Target: Parathion hydrolase, from Actinomycetes

Target sequence: MTKVNTVLGTIPAEELEIVAVHEHIGYGMPGSELDSKWWKTPEQAYEETVPKLRKFREYGGGTLVDATGICNGRDVDYYKSLSRKTGVHIVACTGFVGGDTALPHFSRATVDYLAKVFIHEITVGIGNTGAKAA

Starting minibinder: MRLHDFFDRKGNLWTIWFDDDGRVRALLRLASDPDGRPSEVDRSLIKAEIDDKEGTILFDVLGQPFFHIFF

Structure prediction before any mutation:
């Protein structure tokens, strides 16, 4: 039985339904959250996103893969709240969108250390969220 | 050019995009032939509705809608 790690836990692959495999729920370049013209509060983002996910669900969408990874606005606790609210399964990814978007902590790290970060996120979890990356 | 990739309920992979003229195009790879060559779907069978305000796209291919949330 093939299983998939979602932000709310592991589910059988048969429950995925239609899968949107390349989405970015809260994407931003590092630092964009400091630009008041660009930044949205978590509450504003939630209120704008819930209806979109409900519409996705209405048209048969079952699962959304957030391909953002580290440094570009991935927020697993926020994804959990969206998933609970809408019934859409959300899968978080590890990795980086691009080399120039990695913050100094990561861009100065060795390849071996970065591999350990990715393996940890897949096998143990993302931060303190209890959710594994896929 | 941004590619919009979806798996349908049968596990077929759809890749959908807008060409340089702004027309929608799609490739289909059947789940039964996962190493196979994707085939282009006749564009007369594809409808796309863009909601610029919401930043969403609805694709309808052969009566099967795919909803893309963020484009």
């Amino acid at each position: 039985m093939t299983k998939v790690n979602t932000v709310l836990g592991t589910i059988p692959a048969e429950e995925l339904e239609i899968v949107a495999v390349h989405e970015h729920i809260g994407y931003g370049m590092p630092g964009s959250e400091l630009d008041s013209k660009w930044w949205k509060t978590p509450e504003q983002a939630y209120e704008e996103t819930v209806p979109k996910l409900r519409k996705f669900r209405e048209y048969g969408g079952g699962t959304l893969v957030d391909a953002t990874g580290i440094c570009n606005g991935r927020d697993v606790d926020y994804y959990k709240s969206l998933s609970r609210k809408t019934g859409v399964h959300i899968v978080a990814c590890t990795g980086f969108v691009g080399g120039d978007t990695a913050l100094p902590h990561f861009s100065r790290a060795t390849v071996d250390y970065l591999a350990k970060v990715f393996i940890h996120e897949i096998t143990v979890g993302i931060g303190n969220t209890g959710a594994k990356a896929a | 050019m941004r590619l919009h990739d979806f798996f349908d309920r049968k596990g077929n992979l759809w890749t959908i995009w807008f060409d340089d003229d702004g027309r929608v195009r799609a490739l289909l790879r059947l789940a039964s032939d996962p190493d196979g060559r994707p085939s282009e779907v006749d564009r007369s069978l594809i409808k796309a509705e863009i909601d610029d305000k919401e930043g969403t796209i609805l694709f309808d291919v052969l009566g099967q809608p795919f909803f893309h949330i963020f484009f």

All structures and outcomes here are computed, not measured, and each effect comes from comparing predicted interfaces.

## Arg9→His

The binder's Arg9, in a loop, rests against the target's Glu17 and forms a salt bridge with it. How does Arg9→His stack up against the starting design on binding?

Prediction: Behind it. The variant has no reliable modelled placement on the target. Histidine is shorter than arginine and mostly neutral, so it probably cannot sustain the salt bridge. The starting design remains the current lead.

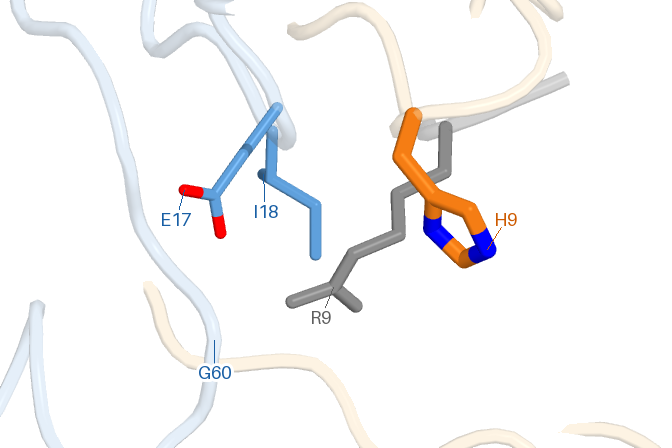
Arg9→His near the target's Glu17, Ile18 and Gly60, with the old side chain in gray, the new one in orange and target residues in blue. In every panel, a dashed line is a polar contact in that particular model; some don't hold up in repeat predictions, and the text doesn't count them.

## Asp5→Leu

Asp5, in the binder's first strand, makes a backbone-to-backbone hydrogen bond with the target's Val21. Would Asp5→Leu give a stronger or weaker binder?

Prediction: Weaker. The modelled complex becomes uncertain, and the change is dropped. Leucine can make the same backbone bond, so that contact does not explain the loss.

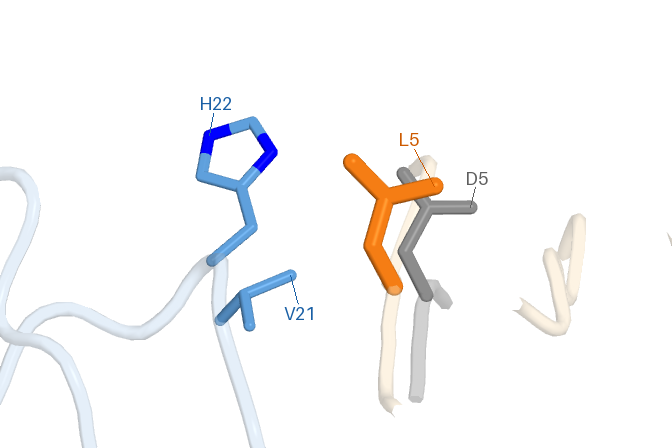
Asp5→Leu beside the target's Val21 and His22.

## Pro65→Phe + Ile69→Glu

Pro65, in the binder's sixth strand, lies against the target's Tyr59, while Ile69, in the following loop, touches the target's Lys52 and Phe56. What does Pro65→Phe + Ile69→Glu do to recognition of the target?

Prediction: Recognition improves, and this variant becomes the current lead. Phe65 only grazes the target's Ile18 and Tyr59, and Glu69 keeps Lys52 but loses Phe56. The binder's tail gains contacts: Phe70 makes a backbone hydrogen bond to the target's Lys52, and Phe71 settles against Thr49 and Lys52. Replacing proline may make the strand more regular and reposition the tail, though the two changes are not tested separately.

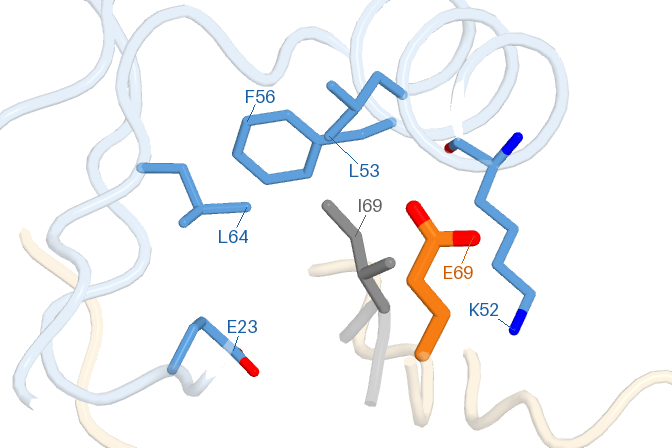
Ile69→Glu among the target's Glu23, Lys52, Leu53, Phe56 and Leu64.

## Glu69→Ile + Phe71→Tyr

The binder's Glu69 touches the target's Lys52, and its terminal Phe71 nestles among the target's His24, Ile25, Thr49, Lys52, Leu53 and Leu64. With Glu69→Ile + Phe71→Tyr, does the binder become less sticky toward the target?

Prediction: No, it becomes stickier, and both changes join Phe65 in the current lead. Tyr71 has no lasting contact, but Ile69 lies against the target's Lys52, Leu53, Phe56 and Leu64, and its backbone bonds to Glu23. The binder's Phe70 switches its backbone bond from Lys52 to Glu23, while Glu54 and Thr56 take up contacts with Lys52. This largely nonpolar patch plausibly suits isoleucine better than glutamate, although either change could drive the gain.

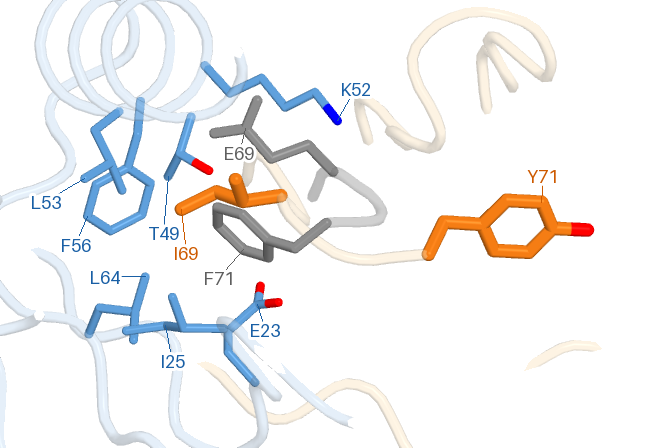
Glu69→Ile + Phe71→Tyr with the target's Glu23, Ile25, Thr49, Lys52, Leu53, Phe56 and Leu64.

## Asp8→Leu + Gln64→Ile

Asp8, in the binder's first strand, brushes the target's Glu17 and Ile18, and Gln64, in its sixth, brushes Ile18 too. Is Asp8→Leu + Gln64→Ile at least as good as the current lead?

Prediction: No, it falls far short and is set aside. No dependable bound arrangement emerges. Such faint contacts do not account for the drop; losing two polar side chains might disturb the binder's own structure.

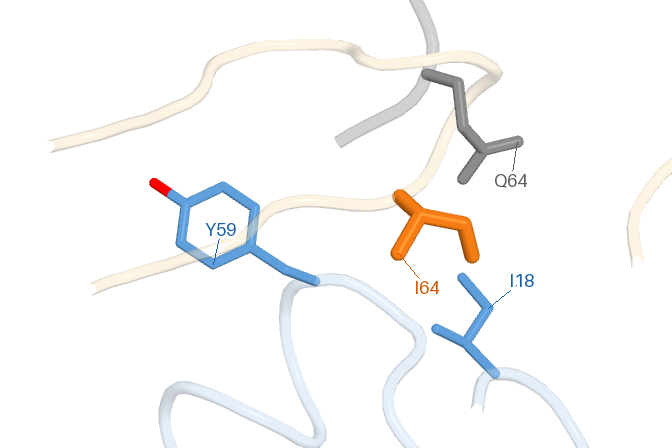
Gln64→Ile near the target's Ile18 and Tyr59, with the variant laid onto the earlier design's pose.

## Arg2→Asn + Arg9→Tyr

The binder's loop residue Arg2 hydrogen-bonds to the backbone of the target's His22, and Arg9 pairs with the target's Glu17. Where does Arg2→Asn + Arg9→Tyr stand against the current lead?

Prediction: Far behind it, so both arginines stay. The binder's position on the target is left unresolved. Asparagine may be too short to reach His22, and tyrosine offers Glu17 no positive charge, so the first strand could lose an anchor at each end.

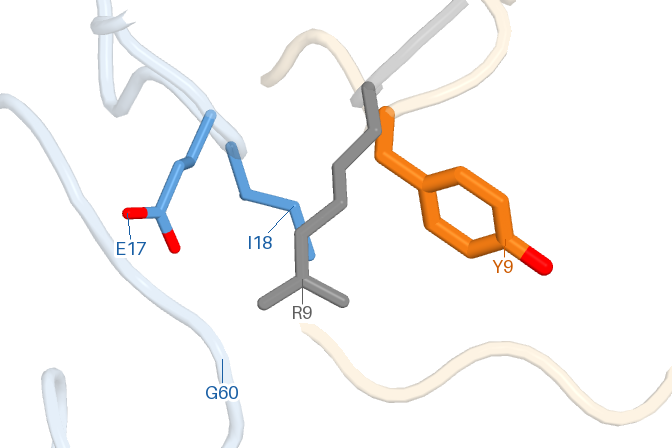
Arg9→Tyr near the target's Glu17, Ile18 and Gly60.

## Phe6→Leu + Phe70→Leu

Phe6, in the binder's first strand, covers the target's Ala20. Its Phe70 lies against the target's Glu23, His24, Ile25 and Thr49, with a backbone bond to Glu23. Would you expect stronger or weaker binding from Phe6→Leu + Phe70→Leu?

Prediction: Much weaker, and neither change is kept. Leu6 still touches Ala20, but Leu70 has no stable contact. The binder's Tyr71 picks up the target's His24, while the binder's Arg2, Asp5 and Ile69 lose contacts with His22, Val21 and Phe56, respectively. A broad ring at position 70 may hold the tail down better than leucine, though the change at position 6 could contribute.

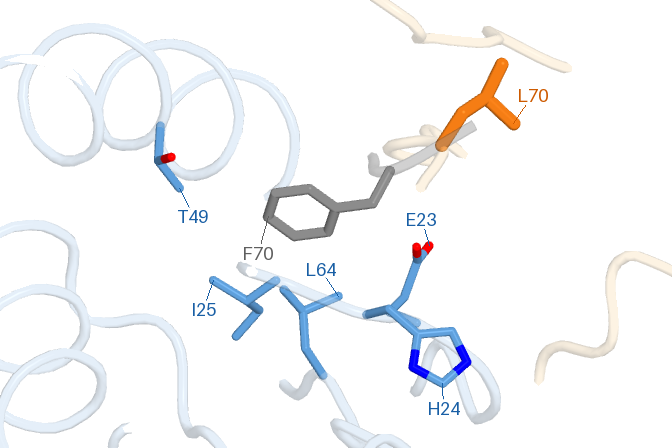
Phe70→Leu among the target's Glu23, His24, Ile25, Thr49 and Leu64.

## Glu54→Asp + Leu58→Tyr

The binder's Glu54, in a loop, makes a backbone hydrogen bond to the target's helical Lys52. Leu58, in the binder's fifth strand, leans on the target's Tyr59. How does Glu54→Asp + Leu58→Tyr affect recognition?

Prediction: Recognition suffers badly, and the current lead stands. The variant cannot be placed with confidence. Tyrosine could crowd the helix and aspartate could reshape the loop, but this pairing cannot distinguish the two.

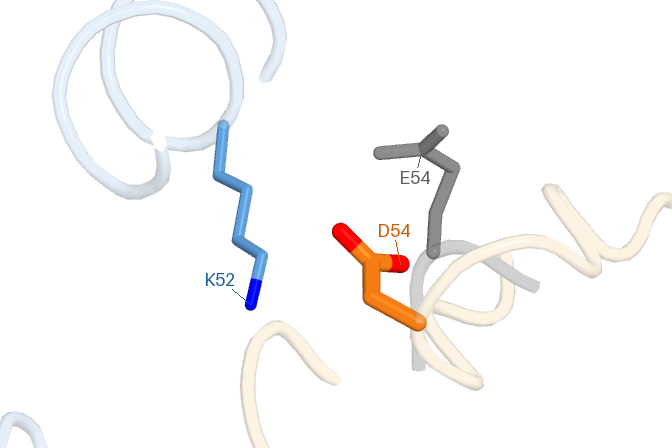
Glu54→Asp beside the target's Lys52.

## Asp5→Asn + Phe70→Leu

The binder's Asp5 touches the target's Val21 and pairs with its backbone, while Phe70 spans the target's Glu23, His24, Ile25 and Thr49. Does Asp5→Asn + Phe70→Leu make the binder less sticky?

Prediction: Yes, far less sticky, and the variant is discarded. Its modelled complex is unreliable. Leu70 now appears in two large losses, which casts suspicion on removing the ring, but the loss of Asp5's charge may matter too.

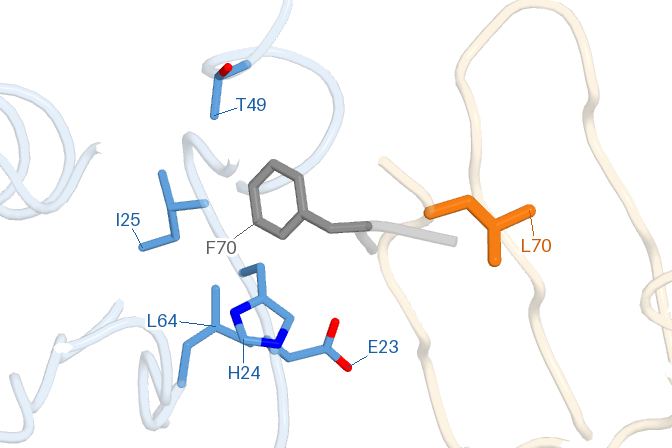
Phe70→Leu with the target's Glu23, His24, Ile25, Thr49 and Leu64.

## Phe66→Tyr

Phe66, in the binder's sixth strand, sits against the target's Ile18. Does Phe66→Tyr clear the bar set by the current lead?

Prediction: No, it falls short, so Phe66 stays. Tyr66 touches the target's Ala20 and Phe56 as well as Ile18. However, the binder's Phe6 loses Ala20, and its Asp5 loses both the backbone bond and the packing with Val21. The added hydroxyl seems to intrude on a nonpolar spot and displace the first strand, outweighing the new contacts.

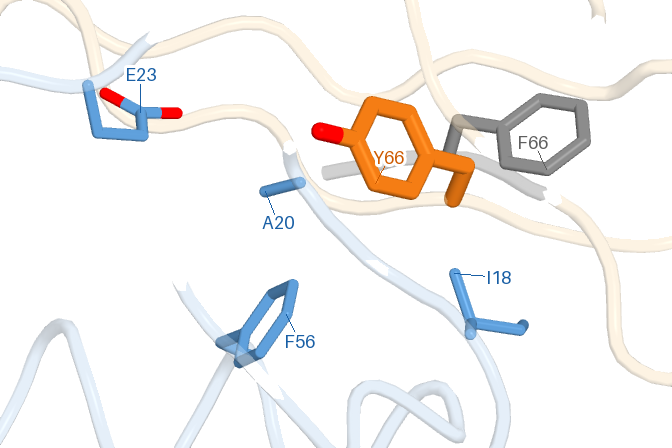
Phe66→Tyr among the target's Ile18, Ala20, Glu23 and Phe56.

## Asp5→Leu + His68→Lys

The binder's Asp5 pairs with the target's Val21, and His68, in the binder's sixth strand, hydrogen-bonds to the target's Glu23. How does Asp5→Leu + His68→Lys compare with the current lead?

Prediction: It is far behind, and is not carried forward. No convincing complex forms in the model. Lysine could in principle pair with Glu23, but Leu5 has already done poorly alone, so this says little about Lys68.

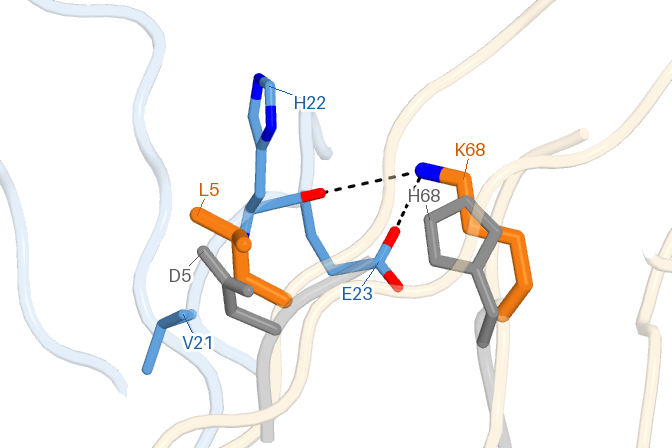
Asp5→Leu + His68→Lys near the target's Val21, His22 and Glu23.

## Glu54→Asp

The binder's Glu54 bonds through its backbone to the target's Lys52. If Glu54→Asp is made alone, is the result a stronger or weaker binder?

Prediction: Much weaker, so glutamate is retained. The binding arrangement is again uncertain. Aspartate keeps the charge and the backbone groups, so the contact does not explain this; the shorter side chain may favor a different loop shape. This change could by itself account for the earlier loss alongside Leu58→Tyr.

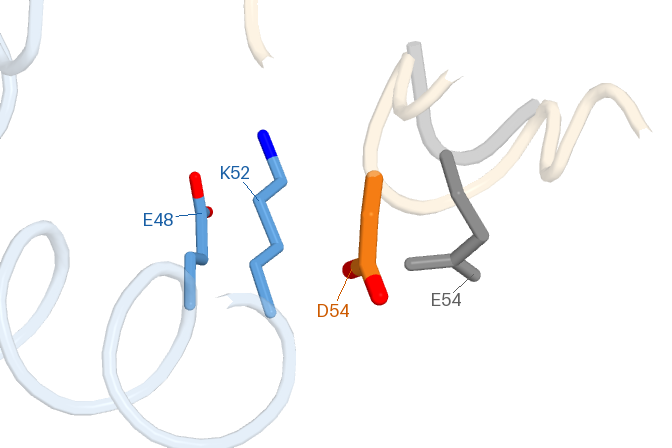
Glu54→Asp near the target's Glu48 and Lys52.

## Arg9→Glu + Phe70→Val

The binder's Arg9 forms a salt bridge with the target's Glu17, and its Phe70 rests on the target's Glu23, His24, Ile25 and Thr49. What effect does Arg9→Glu + Phe70→Val have on recognition?

Prediction: Recognition suffers greatly, and the current lead is unchanged. Glu9 still touches Glu17, putting two negative charges close together. Val70 merely skims the target's Lys52, and the binder's Ile69 loses its bond to Glu23 and its contacts with Phe56 and Leu64. Charge repulsion and a loosened tail probably both contribute.

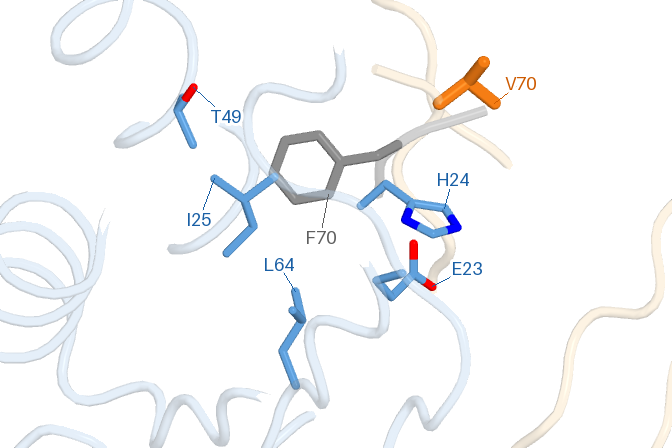
Phe70→Val among the target's Glu23, His24, Ile25, Thr49 and Leu64.

## Phe67→Val

Phe67, in the binder's sixth strand, presses against Lys55, Phe56 and Tyr59 on the target's helix. Is the binder less sticky with Phe67→Val?

Prediction: No, it is stickier, and this variant becomes the current lead. Val67 keeps Phe56 and Tyr59 but gives up Lys55, which now forms a salt bridge with the binder's Glu54 and a hydrogen bond with its Thr56. The smaller side chain, well suited to a strand, appears to leave room for the lysine to reach polar partners.

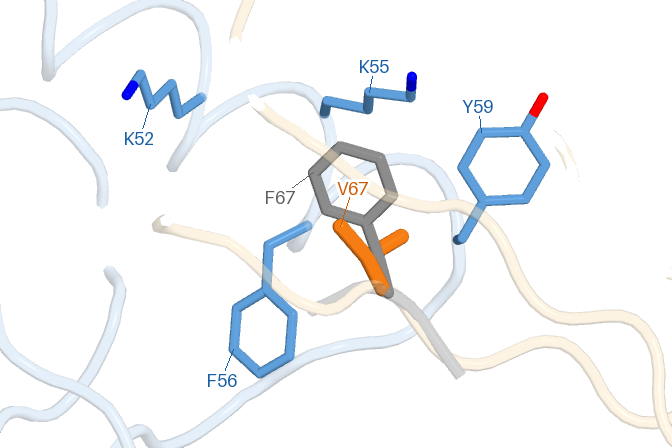
Phe67→Val facing the target's Lys52, Lys55, Phe56 and Tyr59.

## Arg2→Asn + Phe7→Trp

The binder's Arg2 bonds to the backbone of the target's His22. Phe7, in its first strand, pairs with the backbone of the target's Val19 and touches Val19 and Val21. Does Arg2→Asn + Phe7→Trp at least match the current lead?

Prediction: No, it falls far short and is dropped. Trp7 preserves the contacts of Phe7, but Asn2 has no persistent partner, and the binder's Ile69 slips off the target's Leu53. The lost reach of arginine is a likely cause, though the bulkier tryptophan may share the blame.

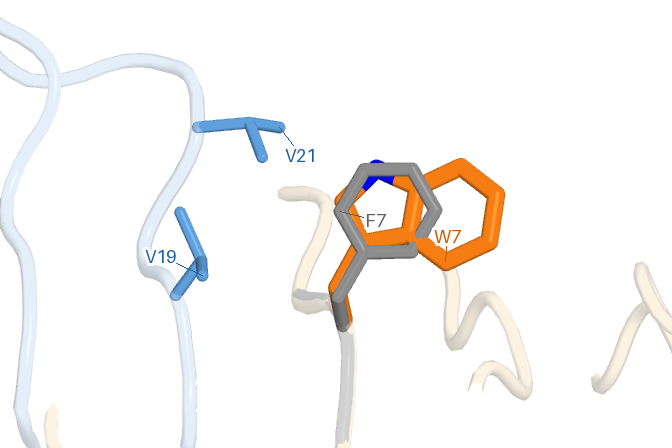
Phe7→Trp beside the target's Val19 and Val21.

## Arg2→Ser + Leu58→Trp

The binder's Arg2 reaches the backbone of the target's His22, and its Leu58 touches the target's Tyr59. How does Arg2→Ser + Leu58→Trp stack up against the current lead?

Prediction: Far behind it, and neither change is adopted. The model gives no trustworthy placement. Serine is probably too short for the His22 bond, and tryptophan may be too large beside the helix; their effects cannot be separated here.

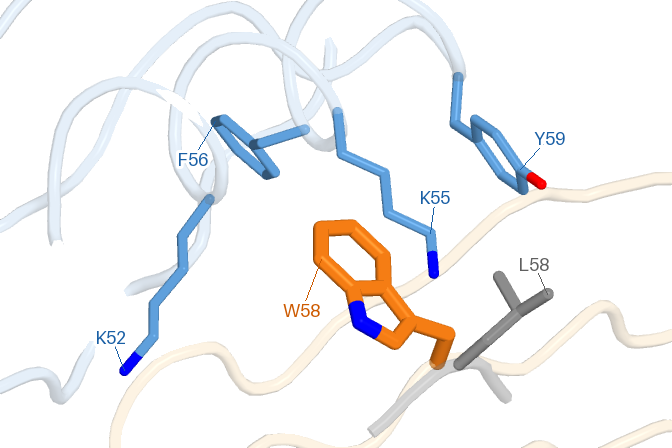
Leu58→Trp near the target's Lys52, Lys55, Phe56 and Tyr59.

## Phe66→Tyr beside Val67

The binder's Phe66 still contacts the target's Ile18, but now has valine as its neighbor. Would Phe66→Tyr make this binder stronger or weaker?

Prediction: Much weaker, so Phe66 remains. This time the bound arrangement itself is in doubt. Tyrosine loses in both backgrounds, suggesting that its hydroxyl is poorly accommodated here.

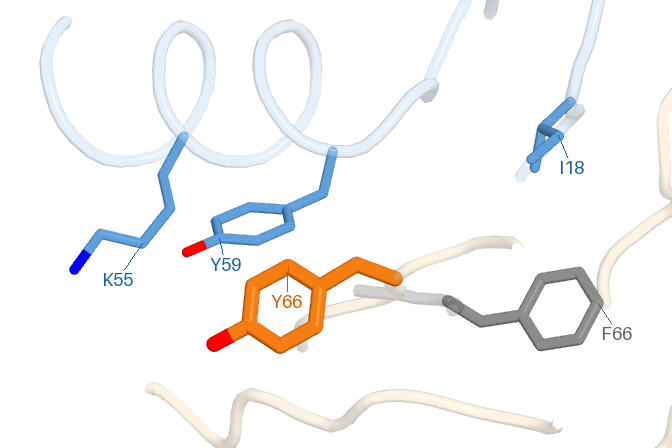
Phe66→Tyr near the target's Ile18, Lys55 and Tyr59.

## What the predictions favor

The best design overall carries Pro65→Phe + Phe67→Val + Phe71→Tyr, with Ile69 restored. It has a confidently modelled interface and is predicted to bind far better than the starting design.

Final sequence: MRLHDFFDRKGNLWTIWFDDDGRVRALLRLASDPDGRPSEVDRSLIKAEIDDKEGTILFDVLGQFFVHIFY

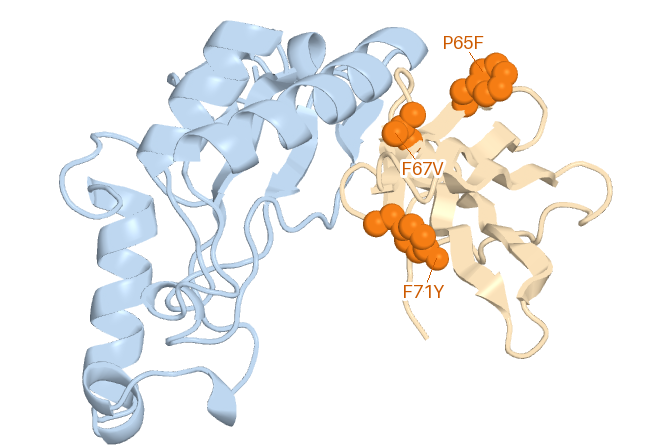
The final complex, with the target in pale blue, the binder in pale orange and side chains that differ from the start as orange spheres.

Along the target's stretch from Glu17 to His22, the predictions favor a binder strand that pairs backbones through Asp5 and Phe7, with Phe6 covering the target's Ala20 and Phe66 against its Ile18. Long, positive side chains flank that strand: Arg9 for the target's Glu17 and Arg2 for the His22 backbone.

Against the target's helix, they favor nonpolar contacts from the binder's Leu58, Phe65 and Val67 with Tyr59, and from Val67 with Phe56. A compact residue at position 67 appears to let the binder's Glu54 and Thr56 engage the target's Lys55. In the tail, aliphatic Ile69 fills the patch around the target's Leu53, Phe56 and Leu64, aromatic Phe70 covers His24, Ile25 and Thr49, and both join His68 in hydrogen-bonding to the target's Glu23.

The clearest changes to avoid, each predicted to weaken binding alone, are Arg9→His, Asp5→Leu, Glu54→Asp and Phe66→Tyr. Shortening Arg2, shrinking Phe70, enlarging Leu58, making position 9 acidic and making positions 8 and 64 nonpolar also look unfavorable, though that evidence comes only from paired changes.